# Tuning an antibody Fv against glycine cleavage system H protein

The target is glycine cleavage system H protein, the lipoyl carrier in glycine breakdown. The site covers its C-terminal helical region, the adjoining loops and a hydrophobic patch near its N-terminus.

Target sequence: MAKAITELIFRDDLFYSDKHTWAKIEGEFVKIGITDFAQDQLGEILFVELPAVGDTYKKNDTFGQAESAKSVSQLYMPLSGSIVEINNLIEDSAEYVNEEPYDKGWMIVVEYSDSDEIEGLLSKLEYRQQIIAVSA

Starting Fv: VH: EVQLVQSGAEVKKPGSSVKVSCKASGGTFSRYMISWVRQAPGQGLEWMGVIEPLFGDTNYAQKFQGRVTITADESTSTAYMELSSLRSEDTAVYYCARFGENFTGLEYWGQGTLVTVSS VL: NFMLTQPHSVSESPGKTVTISCTRSSGNIAIGKVQWYQQRPGSAPTTVIYENNKRPSGVPDRFSGSIDSSSNSASLTISGLKTEDEADYYCQSLDNFLSILVFGGGTKLTVL

This is the structural model for those sequences.
Amino acid sequence: MAKAITELIFRDDLFYSDKHTWAKIEGEFVKIGITDFAQDQLGEILFVELPAVGDTYKKNDTFGQAESAKSVSQLYMPLSGSIVEINNLIEDSAEYVNEEPYDKGWMIVVEYSDSDEIEGLLSKLEYRQQIIAVSA
Amino acid sequence: EVQLVQSGAEVKKPGSSVKVSCKASGGTFSRYMISWVRQAPGQGLEWMGVIEPLFGDTNYAQKFQGRVTITADESTSTAYMELSSLRSEDTAVYYCARFGENFTGLEYWGQGTLVTVSS
Amino acid sequence: NFMLTQPHSVSESPGKTVTISCTRSSGNIAIGKVQWYQQRPGSAPTTVIYENNKRPSGVPDRFSGSIDSSSNSASLTISGLKTEDEADYYCQSLDNFLSILVFGGGTKLTVL
Repeated sequence: MAKAITELIFRDDLFYSDKHTWAKIEGEFVKIGITDFAQDQLGEILFVELPAVGDTYKKNDTFGQAESAKSVSQLYMPLSGSIVEINNLIEDSAEYVNEEPYDKGWMIVVEYSDSDEIEGLLSKLEYRQQIIAVSA
Repeated sequence: EVQLVQSGAEVKKPGSSVKVSCKASGGTFSRYMISWVRQAPGQGLEWMGVIEPLFGDTNYAQKFQGRVTITADESTSTAYMELSSLRSEDTAVYYCARFGENFTGLEYWGQGTLVTVSS
Repeated sequence: NFMLTQPHSVSESPGKTVTISCTRSSGNIAIGKVQWYQQRPGSAPTTVIYENNKRPSGVPDRFSGSIDSSSNSASLTISGLKTEDEADYYCQSLDNFLSILVFGGGTKLTVL
């Protein structure tokens, strides 16, 4: 059952994509996962498929997928770069993506290749307004 | 059609506060952000801050941080801007403005409220 | 943060074309989406361009907006200039990083 919009969590220290990923910029690296909205829409996540360390992607490329009882959803890169770390914990314990999407549910760490793409990400306010618009 | 109707002009003494209202009609109040923008006589537009009525979250321009409070009341479809510790340089027309659906900018503007701060 | 710089004033004759520039001091003008507001004397501003080059309903197609990445600027172009176009014009962009609105200093358009 979908949460009311006011029950969803949005973080000030993150950027977001229109494909419902969050990005935390940490120097030359970015930590990535899916938003509280995305995990709520998917429902209970049964399986998450992540890429290999060393794989290289462009913005909007699929880097993995999440499977729930409702559907299989593709996971999209919010920016271009190379995978330097994956969260092995969620491959065994996919429920962390539901329970703590911004903390234990993180998915990949990327060494980003194009800093202009960071400026194109959505702020909390921009992303939240996008969610409000589609929930009308 | 969306309309934003603001409270009337005010004359204030230095050191006091002013609270300007902005009543929205013709749309869904809580789903759109409301900004406040002021314009001193003969000067340009100056952004003051924004509220998301649905969440009650605000973001203020650094210049006004600590002096401005923006609030919203969904039951009356009204946003408010309160500016404290007024000085003569706060004399301006204060506008409320609503963001559009794609929230790239301000789509609907109130008529403006003149606030005069004089001793 | 960045600043948006506009010429202080521009003027042109009726029927001609005028262009008002809006230059961003840092970052990339193309990312922040640019709005243009028209303000006639004694009136509230109204939106004439949003998202760089889009017109709200009711705004004549002689108003157009554009972006030039090489000069890091946006432009408002008004063709077929009419005396009723005499107004102040403001550009505005969103600072995505700080979630704040940035306005240009404004340009007074005089139609001679």

All structures and binding effects here are computed, and none is measured. H: and L: mark the binder's heavy and light chains, while unprefixed residues belong to the target. Numbering is sequential along each chain.

## Step 1: H:E101S, L:L94V and L:F97P

In CDR-H3, H:E101 grazes A133. In CDR-L3, L:L94 rests against E126 and L:F97 against F15. With all three mutations included, the binder is predicted to track the starting design closely.

Serine stays peripheral, valine loses E126, and proline touches F15 and E119. Gains and losses may cancel, and nothing is carried forward.

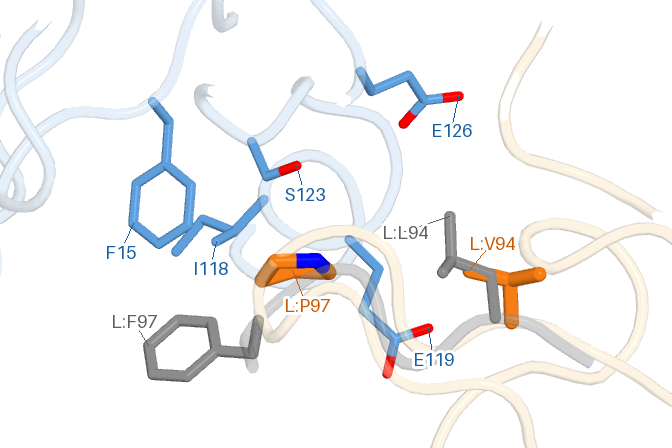
L:F97P and L:L94V near F15, E119 and E126, with old side chains gray, new ones orange and target residues blue. Dashes in these pictures mark polar contacts in a single prediction; the text counts only contacts that most of the models share.

## Step 2: H:R31I

H:R31 in CDR-H1 hydrogen-bonds to the I132 backbone and lies against I132 and A136. The mutation is likely a setback for predicted binding.

Isoleucine keeps only the nonpolar contact with I132, which apparently cannot make up for the lost bond and reach.

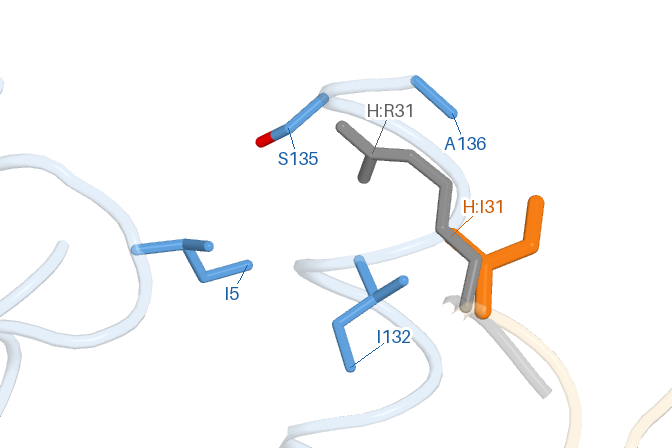
H:R31I beside I132 and A136.

## Step 3: H:R31S

The same arginine, touching I132 and A136, now becomes small and polar. With H:R31S applied, binding is expected to be reduced.

Serine only brushes Q129 and I132, suggesting that polarity is of little use without close contact.

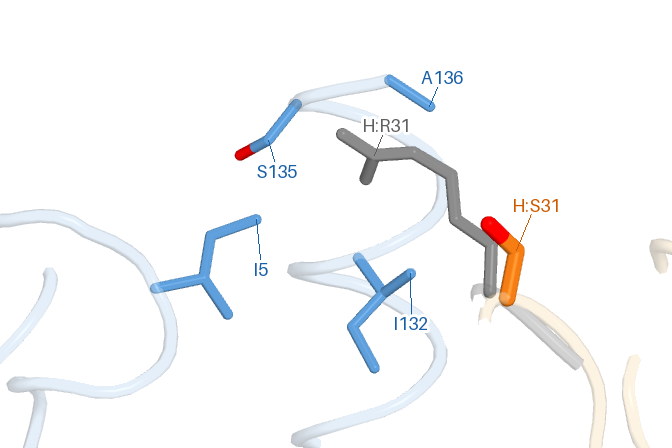
H:R31S with I5, I132 and A136.

## Step 4: H:R31L, H:F55S and L:N28T

Besides H:R31 on I132, this changes H:F55 in CDR-H2, nestled among I5, T6, F10, R128 and I132, and L:N28 in CDR-L1, which skims D116 and E119. The modelled interaction loses a great deal of strength against the starting design.

No reliable pose emerges. Losing the aromatic ring is a plausible cause, but the mutations are not separated.

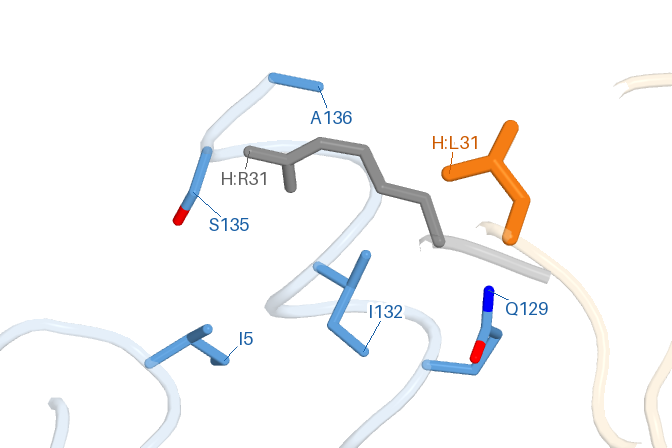
H:R31L near Q129, I132 and A136.

## Step 5: L:S99D

L:S99 in CDR-L3 hydrogen-bonds to S123. As long as L:S99D is included, the binder is predicted to outbind the starting design by a wide margin.

Aspartate keeps that bond and adds contact with L125, while L:N28 and L:F97 engage E119. It sits at the start of a helix, where backbone NH groups favor negative charge, and this may outweigh repulsion from nearby E126. The mutation is carried forward.

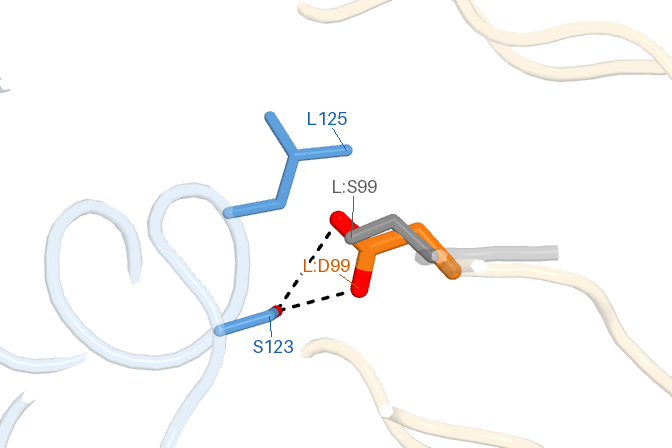
L:S99D beside S123 and L125.

## Step 6: H:R31N

H:R31 still touches I132 and bonds to its backbone. For predicted binding, H:R31N is likely a wash.

Asparagine retains contact with I132, and its own backbone bonds to Q129, so one hydrogen bond seems to replace another. The best design so far keeps arginine.

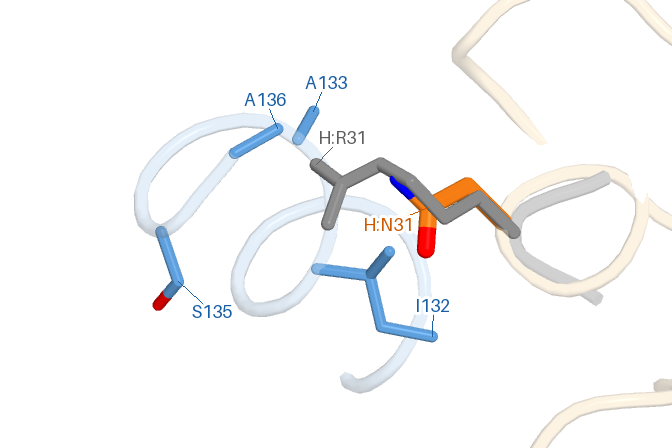
H:R31N near I132, A133 and A136.

## Step 7: H:R31N, H:E101N and L:D99S

Going in, H:R31 holds I132, H:E101 skims Q129 and A133, and L:D99 engages S123 and L125. With these mutations applied, computed binding is reduced.

H:N31 touches I132, H:N101 has no stable partner, and L:S99 keeps only the S123 bond. Given step 5, losing aspartate is the leading suspect.

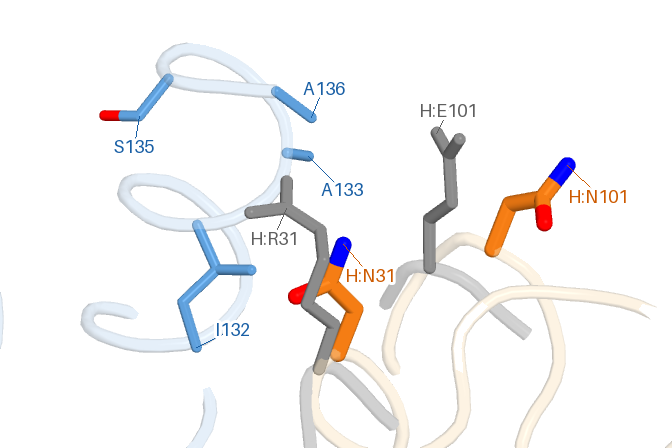
H:R31N and H:E101N near I132 and A133.

## Step 8: L:D99N

L:D99, bonded to S123 and close to L125 and E126, becomes its neutral counterpart. The modelled interaction loses much of its strength against the best design so far.

Asparagine still bonds to S123 and touches L125, although H:F103 loses L125. With shape so well preserved, the negative charge is probably what matters.

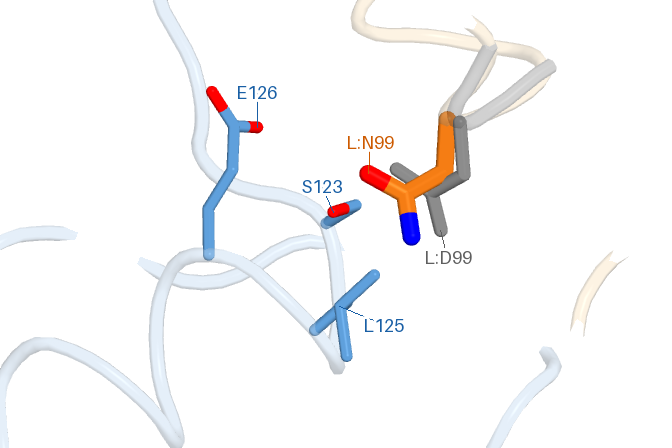
L:D99N with S123, L125 and E126.

## Step 9: H:R31N, H:E52Q and L:N96L

H:R31 holds I132, and H:E52 in CDR-H2 has a salt bridge to R128 and a hydrogen bond to Q129. L:N96 in CDR-L3 bonds to E126 and the backbones of E119 and L121. With all three mutations included, the binder is expected to outbind the best design so far.

H:N31, through its backbone, and H:Q52 both bond to Q129, and both touch I132. L:L96 settles against F15 and E119, and the H:E101 backbone also bonds to Q129. A richer network around Q129 and nonpolar cover for F15 could each contribute. All three are carried forward.

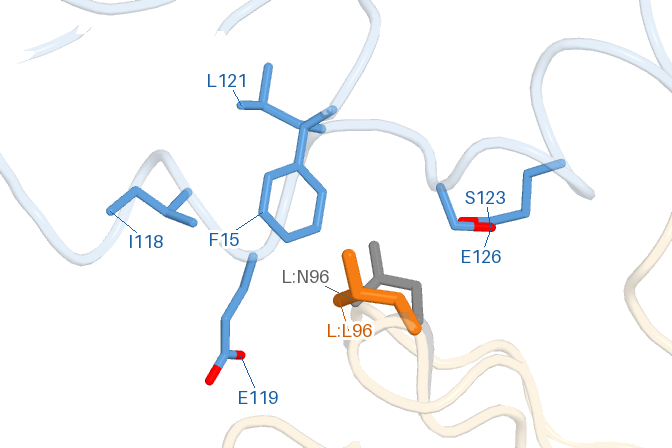
L:N96L among F15, E119, L121 and E126.

## Step 10: H:F55V

The H:F55 ring spans I5, T6, F10, R128 and I132. Going by the prediction, H:F55V is likely a setback.

Valine reaches only R128. Although H:L54 picks up I5, a small hydrophobe seems unable to fill this patch.

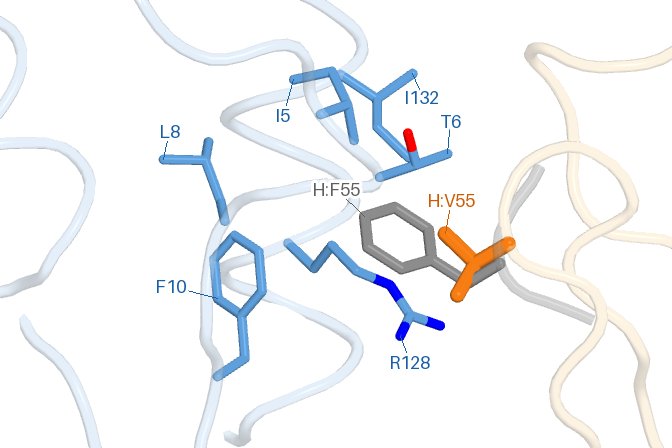
H:F55V facing I5, T6, F10, R128 and I132.

## Step 11: H:M33L, H:F55Y and L:F97S

H:M33 in CDR-H1 lies on L125 and Q129, H:F55 fills its patch, and L:F97 covers F15, I118 and E119. With these mutations applied, predicted binding is sharply reduced.

Leucine keeps methionine's partners. Tyrosine bonds to the I5 backbone but loses F10 and I132, and serine makes no lasting contact. Disturbing either aromatic anchor could explain the drop.

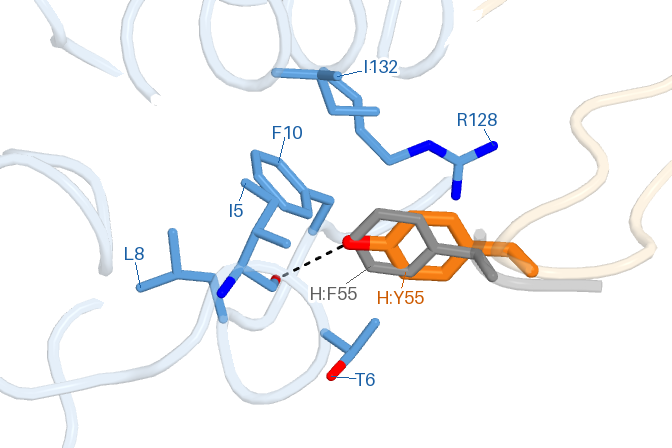
H:F55Y with I5, T6, F10, R128 and I132.

## Step 12: H:N59D

H:N59 in CDR-H2 makes only glancing contact with L125. The variant's computed interaction is far weaker than that of the best design so far.

Aspartate finds no stable partner, and both H:Q52 and H:E101 lose their bonds to Q129. Direct contacts do not explain so large an effect, though the new charge may unsettle that network.

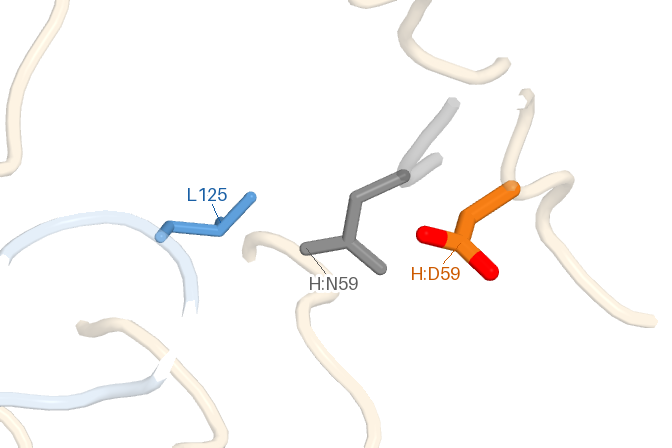
H:N59D beside L125.

## Step 13: H:Q52E

H:Q52, which bonds to Q129 and touches I132, reverts to glutamate. As long as H:Q52E is included, the binder is predicted to fall far short of the best design so far.

There is no trustworthy pose to inspect. The neutral amide appears important in this background, but earlier designs accommodate glutamate, so the preference may depend on the other step 9 mutations.

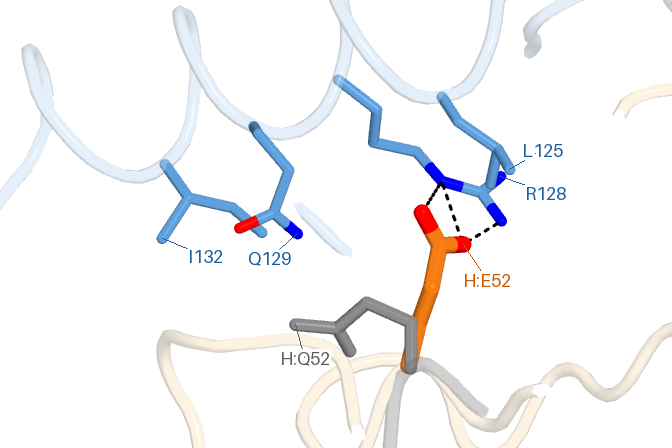
H:Q52E near R128, Q129 and I132.

## Step 14: H:F103Y and H:T104E

In CDR-H3, H:F103 leans on L125 and E126, while H:T104 has no consistent target contact. The pair is likely an improvement in predicted binding.

Tyrosine keeps the same partners and glutamate gains none, but L:D99 now presses against S123 and bonds to the L125 backbone. The benefit may be indirect, through better seating at the start of the helix. Neither mutation can be credited alone, and both are carried forward.

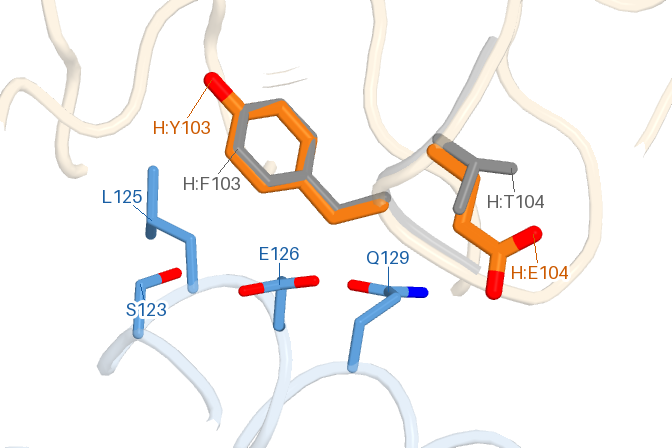
H:F103Y and H:T104E near L125, E126 and Q129.

## Step 15: H:Y103P

H:Y103 lies across L125 and E126. With H:Y103P applied, binding is expected to be greatly reduced.

Proline touches E126 and Q129 but leaves L125. The Q129 bonds from H:Q52 and H:E101 disappear, and H:E104 approaches the like-charged E126. Proline's constrained backbone probably reshapes the loop.

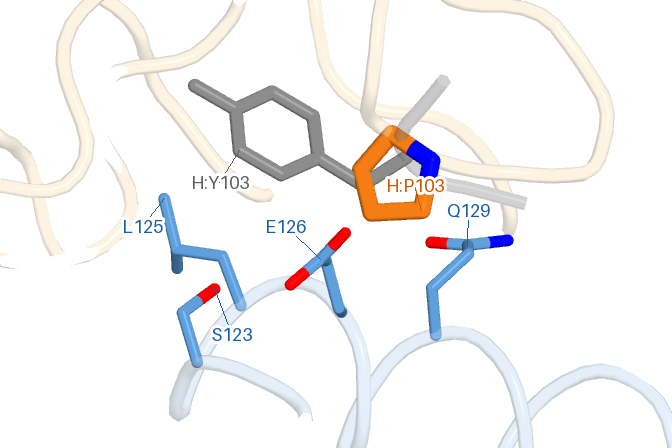
H:Y103P with L125, E126 and Q129.

## Step 16: H:F55A, H:E101D and L:L94P

H:F55 occupies the patch around F10, the H:E101 backbone bonds to Q129, and L:L94 touches E126. The modelled interaction loses a great deal of strength against the best design so far.

The pose is too uncertain to assign contacts. Removing the ring fits the other losses at H:F55, though either companion mutation could also hurt.

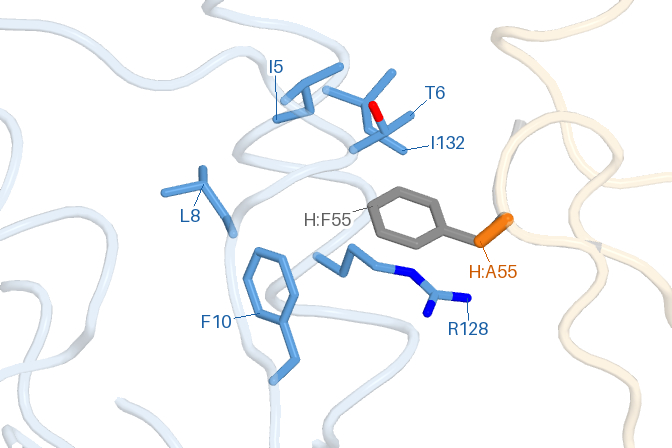
H:F55A, overlaid on the earlier design's pose, near I5, F10, R128 and I132.

## Step 17: H:M33Y and H:L54Q

H:M33 contacts L125 and Q129, and H:L54 in CDR-H2 contacts T6 and I132. With both mutations included, the binder is predicted to underperform the best design so far.

Tyrosine adds hydrogen bonds to R128 and the L125 backbone, but glutamine hardly reaches the target and H:Q52 loses its Q129 bond. The new bonds apparently do not repay those losses.

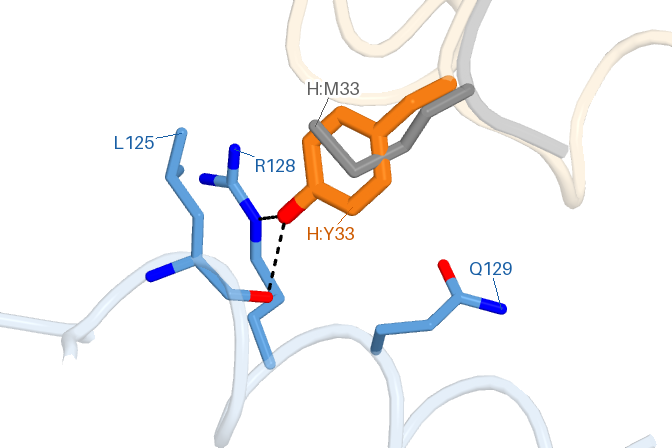
H:M33Y beside L125, R128 and Q129.

## What this target wants

The overall best design comes from step 14 and carries H:R31N, H:E52Q, H:F103Y, H:T104E, L:N96L and L:S99D. It is predicted to bind far better than the start, with a confidently modelled interface.

Final Fv: VH: EVQLVQSGAEVKKPGSSVKVSCKASGGTFSNYMISWVRQAPGQGLEWMGVIQPLFGDTNYAQKFQGRVTITADESTSTAYMELSSLRSEDTAVYYCARFGENYEGLEYWGQGTLVTVSS VL: NFMLTQPHSVSESPGKTVTISCTRSSGNIAIGKVQWYQQRPGSAPTTVIYENNKRPSGVPDRFSGSIDSSSNSASLTISGLKTEDEADYYCQSLDLFLDILVFGGGTKLTVL

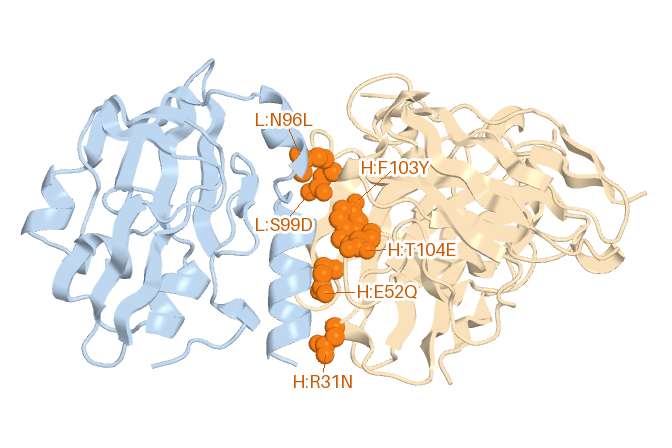
The final complex, with the target pale blue, the binder pale orange and side chains that differ from the start as orange spheres.

Single mutations give the clearest guidance. The predictions favor a negatively charged L:D99 by S123 and L125, a large nonpolar ring at H:F55 and, in this background, a neutral H:Q52 bonded to Q129. They accept arginine or asparagine at heavy position 31, and prefer tyrosine to proline at heavy position 103.

Grouped mutations offer weaker support for hydrophobic L:L96 and L:F97 over F15, for pairing H:Y103 with H:E104, and for retaining H:M33 and H:L54. The modelled salt bridges from H:D57 to K124 and R128, and from L:R24 to E119, remain untested.

The predictions argue against shrinking H:F55, neutralizing L:D99, placing isoleucine or serine at heavy position 31, or turning H:Q52 or H:N59 into acids. Charge appears to pay only in particular places, and an extra hydrogen bond seems a poor trade if it costs hydrophobic contact or the network around Q129.